User: The target is a flavodoxin-like domain-containing protein from Eubacteriales: MINKIGIVYASKTGHCKKIAKAIGKTLNIEPKNIKDNSSLEDMDLLFIVSGIYGGESLPEVLKFAENLDKNNVKKVALITSSTSKKKGQGNLLKILEEKNIQVVDELLSQGSFLIMKFGHPNRQDIKEVDDFAIRIRKELGV

The starting binder is a nanobody: QVQLVESGGGLVQAEGSLRLSCLVSGDGSLNYVAGWYRQAPGKQREFVARILADGSAYYADSVRGRFTISKDNSKKTLYLQMGSLQPEDTAVYYCRLLAYGEYWGQGTQVTVSS

The two are predicted to dock like this:
Amino acid sequence: MINKIGIVYASKTGHCKKIAKAIGKTLNIEPKNIKDNSSLEDMDLLFIVSGIYGGESLPEVLKFAENLDKNNVKKVALITSSTSKKKGQGNLLKILEEKNIQVVDELLSQGSFLIMKFGHPNRQDIKEVDDFAIRIRKELGV
Amino acid sequence: QVQLVESGGGLVQAEGSLRLSCLVSGDGSLNYVAGWYRQAPGKQREFVARILADGSAYYADSVRGRFTISKDNSKKTLYLQMGSLQPEDTAVYYCRLLAYGEYWGQGTQVTVSS
């Protein structure tokens, strides 16, 4: 299949689920919860939407990445929910690099698991992730 | 600790050329995703170009064919070669590094006169 795009998410608070559903609507792709054990095959691009909790990637996201294969997923774009918008998913990047799966970009999106950051994702956050998803899809030469 | 310092901006006539440089110092490296953004007066910061770990390059439609992004890992320097410059390319240009965090330079001014 040419230009096959997937979206997976992991969400403790519903924040990343909302982000994944928003870009899923924009791209006309049904996002899948990482917990649903869905198989991925022949993905040209996979969006991984997940957050940082306690300064770390979720263990289930790291385990998912360790089970990826460059023959099944060629490229990954990360949308990382973070309270500071400064910290990315370093361990996830390392796993993908070790598997020779190319990370094309990472967008840091505002997280909402601190009380002063409550109310995210708002309209600005959603526009930001939509613009990111559209740009990355266009870069694949659709 | 990662620091990014842009240089190479200035005033140039339309159809002219400039080369921007971004020096990565401290613990940073160009083994990940690096790129250039710009912000014109009164406008939002916009994507210009990005280079991936494997050297693959991506460009905004407005600069494709005129700008070339490159890097030199031994010098820890990211480049943007800008050709066929037009007045609408006038902006502050920022380099961006994704390396277990997101880092930005302070920017360098590019002004293209008609």

How does it sit on the target?

Expert: It lies across a loop and strand of the target, Gln102 to Leu108, and reaches helices on either side. Numbering is sequential along each chain, not by an antibody scheme. Binder Arg50 and Arg96 form salt bridges with target Asp105 in the loop. The binder's Tyr32 and Tyr100 rest on the helix bearing Lys94 and Glu97, while its Phe47, Tyr58 and Asp61 meet the helix bearing Arg135, Lys138 and Glu139. All structures and outcomes here are computed predictions, with no experiment to confirm them.

User: What happens with binder Val33 to Phe and Arg50 to Trp together?

Expert: Predicted affinity falls sharply. In the parent, the best design so far, Arg50 in CDR2 forms salt bridges with target Asp105 and Glu139 and a hydrogen bond to the Val104 backbone. Val33 in CDR1 only grazes that loop. The candidate has no reliable docked position. Lost charge or added bulk could be responsible.

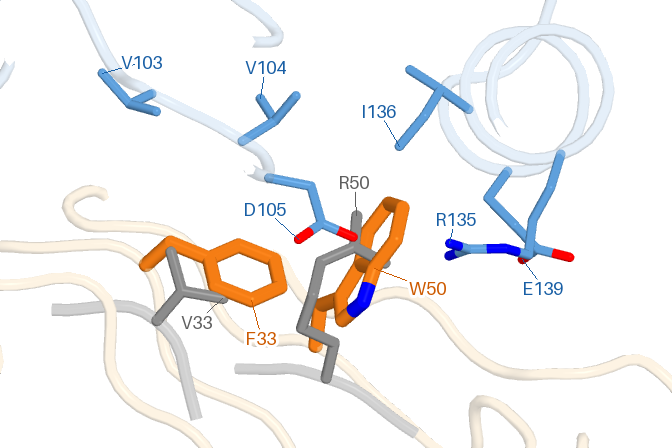
Binder Arg50 to Trp and Val33 to Phe near target Val104, Asp105 and Glu139, with old side chains gray, new ones orange and target residues blue. These views use one predicted model apiece and draw its polar contacts as dashes; some don't hold up in repeat predictions, and the text doesn't count them.

User: And Glu102 to Asp in CDR3?

Expert: That is inferior by the score. Binder Glu102 lies against target Leu108, and with Asp the binding arrangement becomes uncertain. Asp keeps the charge but is one carbon shorter, so it may reach the leucine less well.

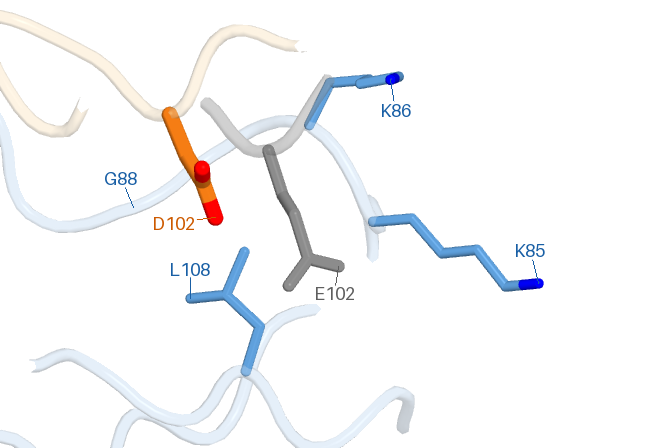
Binder Glu102 to Asp, with target Lys86 and Leu108.

User: How about Leu52 to Asn with Tyr100 to Gly?

Expert: Predicted affinity falls. Leu52 in CDR2 covers target Gln102 and Val104, and Tyr100 in CDR3 leans on target Lys94. Both replacements remove nonpolar surface, which may matter, but the candidate cannot be placed dependably and their effects are not separable here.

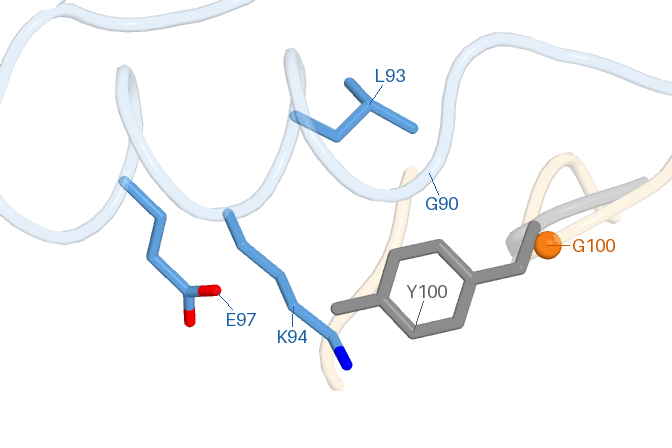
Binder Tyr100 to Gly, laid onto the parent's pose, with target Leu93, Lys94 and Glu97.

User: What does Tyr58 to His do alongside Gly101 to Asn?

Expert: The pair is far inferior by the score, with no trustworthy binding geometry. The parent's Tyr58, in CDR2, rests on target Glu139, and its Gly101, in CDR3, just brushes target Gly88. His offers a smaller, more polar ring, while Asn restricts a flexible backbone position. Either might do harm.

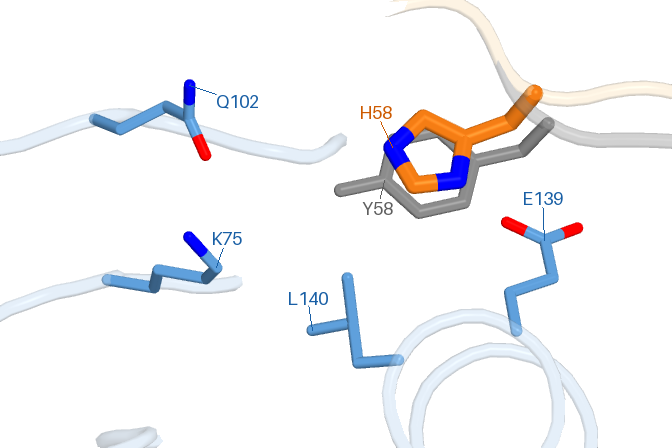
Binder Tyr58 to His, with target Glu139 and Leu140.

User: And Tyr58 to Trp alone?

Expert: Predicted affinity falls. No convincing complex emerges to show what replaces the tyrosine's contact with target Glu139. Trp is still aromatic, so its larger double ring may simply fit poorly against this helix.

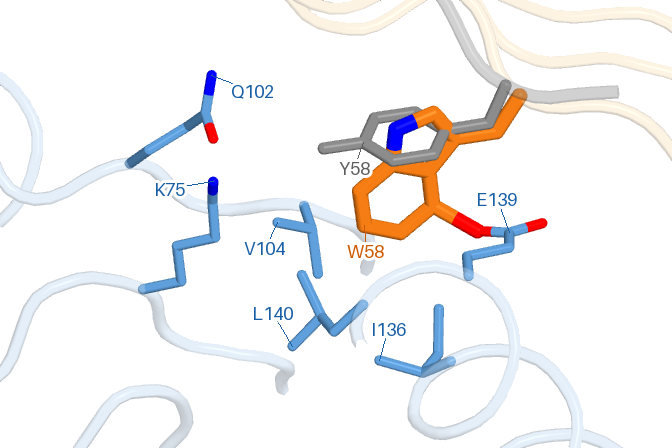
Binder Tyr58 to Trp, with target Val104, Ile136 and Glu139.

User: What about Val33 to Ile plus Asp54 to Tyr?

Expert: The candidate is much inferior by the score, and its placement is unresolved. Asp54 in CDR2 hydrogen bonds to target Gln102, which a bulky tyrosine may be unable to reproduce. Ile also adds volume beside the target's Val103 to Asp105 stretch, so neither replacement can be singled out.

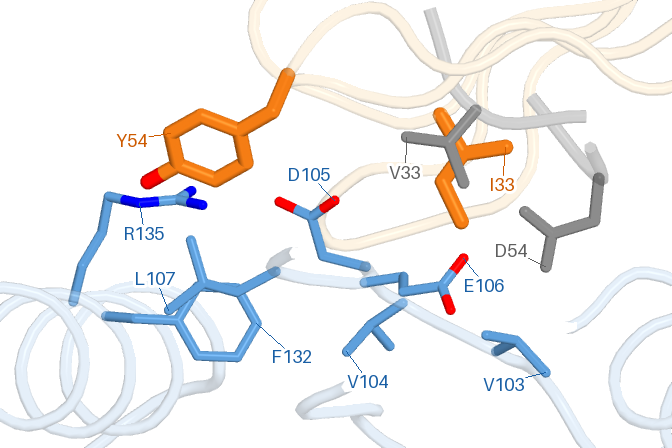
Binder Val33 to Ile and Asp54 to Tyr, with target Val103, Val104 and Asp105.

User: How do Tyr32 to Met and Arg96 to Lys fare?

Expert: There is a large fall in predicted affinity. Tyr32 in CDR1 lies against target Glu97. Arg96 in CDR3 pairs with target Asp105 and hydrogen bonds to the Glu106 backbone. Lys keeps the charge but lacks arginine's broad, forked hydrogen-bonding end. That is one possible cause, though the candidate gives no firm pose to inspect.

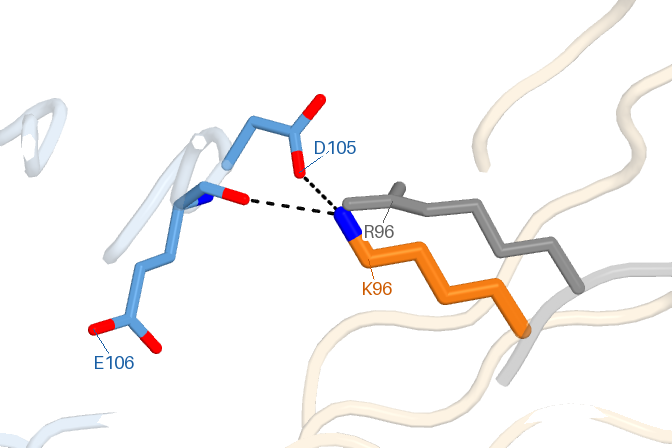
Binder Arg96 to Lys, with target Asp105 and Glu106.

User: And Leu98 to Gly?

Expert: On its own, it is far inferior by the score. Leu98 in CDR3 presses against target Glu106, and without it no docking arrangement stands out. Gly probably leaves a gap and loosens the binder's loop.

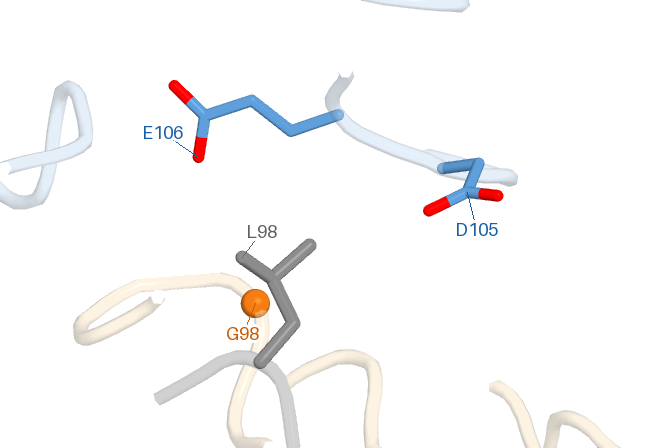
Binder Leu98 to Gly, with target Asp105 and Glu106.

User: What comes of Gly28 to Ala with Glu102 to Gln?

Expert: Predicted affinity rises, and this candidate becomes the parent. Binder Gln102 keeps the contact with target Leu108 and adds hydrogen bonds to the side chain and backbone of target Glu106. A neutral amide of the same length plausibly suits that acidic neighbor better than Glu or Asp. Position 28 in CDR1 makes no lasting target contact with either residue, but Ala could affect the loop's shape, so the credit stays with the pair.

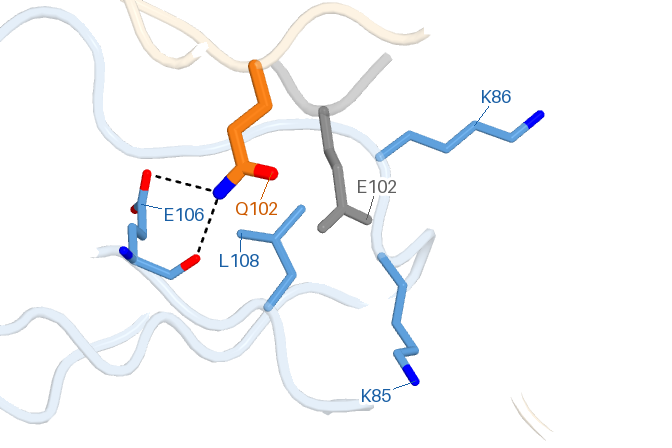
Binder Glu102 to Gln, with target Glu106 and Leu108.

User: What does Tyr100 to Gly do by itself in this parent?

Expert: It is inferior by the score. Here Tyr100 lies along target Lys94 and Glu97 and hydrogen bonds to Glu97. Gly only skims target Lys87, Gly88, Gly90 and Leu93. The tyrosine seems useful for covering the helix, and its loss may also have contributed when paired with Leu52 to Asn.

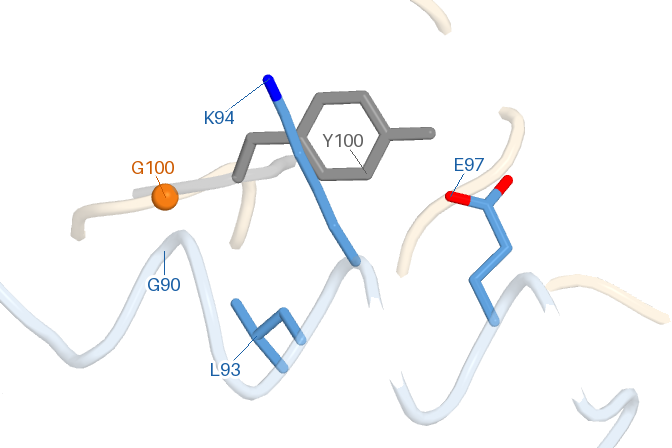
Binder Tyr100 to Gly, with target Gly90, Leu93, Lys94 and Glu97.

User: And Tyr32 to Lys?

Expert: Predicted affinity rises greatly, making this the new parent. Where the tyrosine only rested against target Glu97, Lys32 forms a salt bridge with it. This spot on the helix appears to reward an opposite charge, which neither Tyr nor Met supplies.

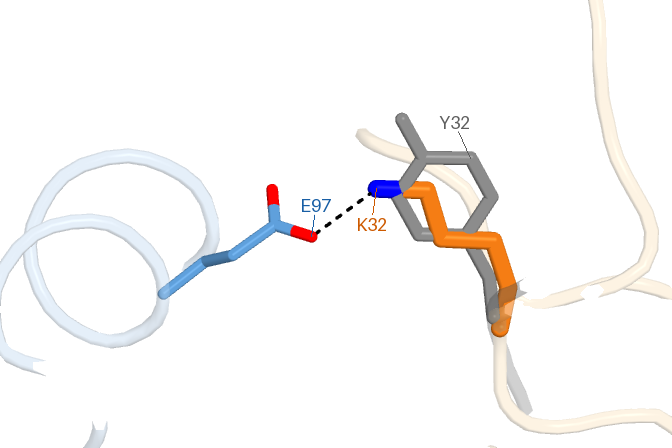
Binder Tyr32 to Lys, with target Glu97.

User: How about Arg50 to Ser together with Tyr58 to Val?

Expert: By the score, that is greatly inferior. Ser50 hardly reaches target Asp105, and the salt bridges to Asp105 and Glu139 disappear, as does the hydrogen bond to the Val104 backbone. Val58 still contacts target Glu139. The contacts point toward position 50, although the smaller side chain at 58 may share the blame.

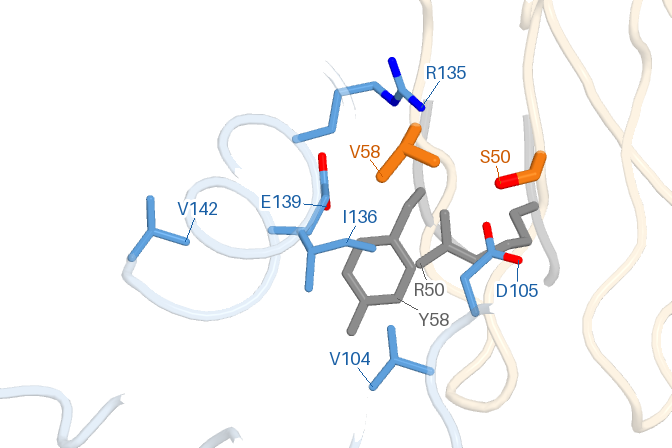
Binder Arg50 to Ser and Tyr58 to Val, with target Val104, Asp105 and Glu139.

User: What about Arg96 to Lys with Leu98 to Met?

Expert: Predicted affinity falls steeply. Lys96 keeps the salt bridge to target Asp105 but loses the hydrogen bond to the Glu106 backbone. Met98 touches target Leu93, Asp105 and Glu106, just as Leu does in this parent. Elsewhere, binder Gln44 loses target Gln124 and Tyr100 packs less against Glu97, while binder Lys32, Phe47 and Leu52 gain packing. Both candidates carrying Lys96 do badly, which suggests Arg matters, but neither tests it alone.

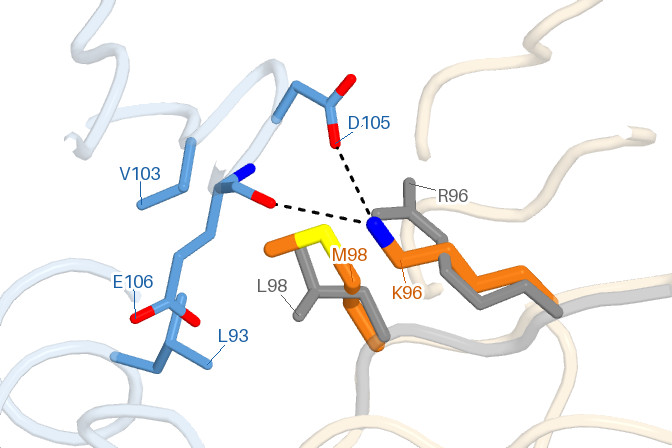
Binder Leu98 to Met and Arg96 to Lys, with target Leu93, Asp105 and Glu106.

User: And Arg50 to Lys?

Expert: This is superior by the score and is carried forward. Lys50 retains the salt bridges to target Asp105 and Glu139 and the hydrogen bond to the Val104 backbone, and it remains near the like-charged target Arg135. It packs less on Asp105, while binder Val33 now settles against target Val104. Unlike Trp or Ser, Lys preserves the charge, and its slimmer tip may allow a closer fit than Arg.

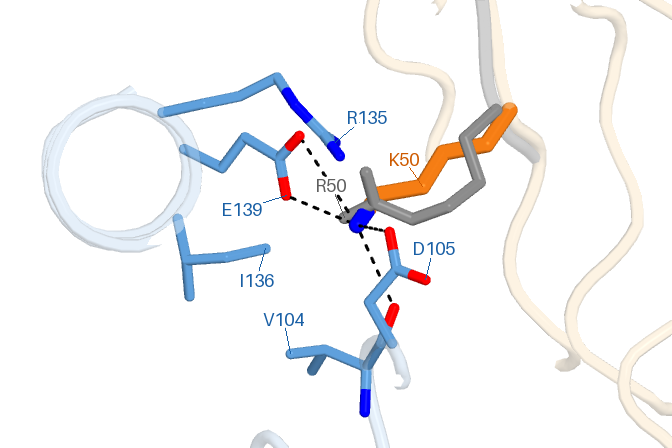
Binder Arg50 to Lys, with target Val104, Asp105, Arg135 and Glu139.

User: What does Tyr58 to Phe do?

Expert: Predicted affinity is essentially unchanged, so the parent keeps Tyr. Phe rests on target Glu139 as Tyr does. The hydroxyl seems dispensable, whereas the result with Trp suggests that ring size matters.

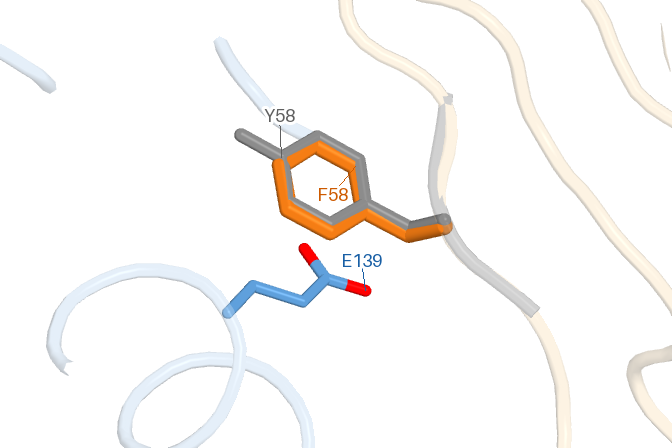
Binder Tyr58 to Phe, with target Glu139.

User: Which design is best overall?

Expert: The one carrying Gly28 to Ala, Tyr32 to Lys, Arg50 to Lys and Glu102 to Gln. It is far superior to the start by the score, and its interface is predicted with confidence.

Its sequence is: QVQLVESGGGLVQAEGSLRLSCLVSGDASLNKVAGWYRQAPGKQREFVAKILADGSAYYADSVRGRFTISKDNSKKTLYLQMGSLQPEDTAVYYCRLLAYGQYWGQGTQVTVSS

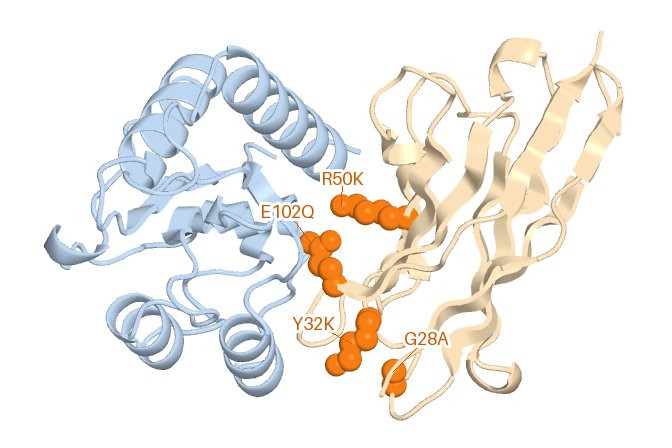
The whole final complex, with the target pale blue, the binder pale orange and the side chains that differ from the start as orange spheres.

User: So what does this target want from a binder?

Expert: The predictions favor positive charges placed against its acidic residues. On the binder, that means Lys32 for target Glu97, Lys50 for Asp105 and Glu139, and Arg96 for Asp105 and the Glu106 backbone. Lys and Arg do not look interchangeable: Lys is preferred at 50, while Arg appears safer at 96.

Around those charges, they favor binder Leu98 over target Leu93 and Glu106, Tyr100 along the Glu97 helix, and Tyr or Phe at 58 against Glu139. Neutral Gln at binder position 102 suits target Glu106 and Leu108, though it is tested only together with Ala28. Binder Val33 and Leu52 on target Val104, and Asp54 bonded to target Gln102, are sensible to keep, but the evidence comes from paired replacements.

The predictions argue against Gly at binder positions 98 or 100, Trp at 58 and Asp at 102, and, less directly, against giving up the positive charge at 50.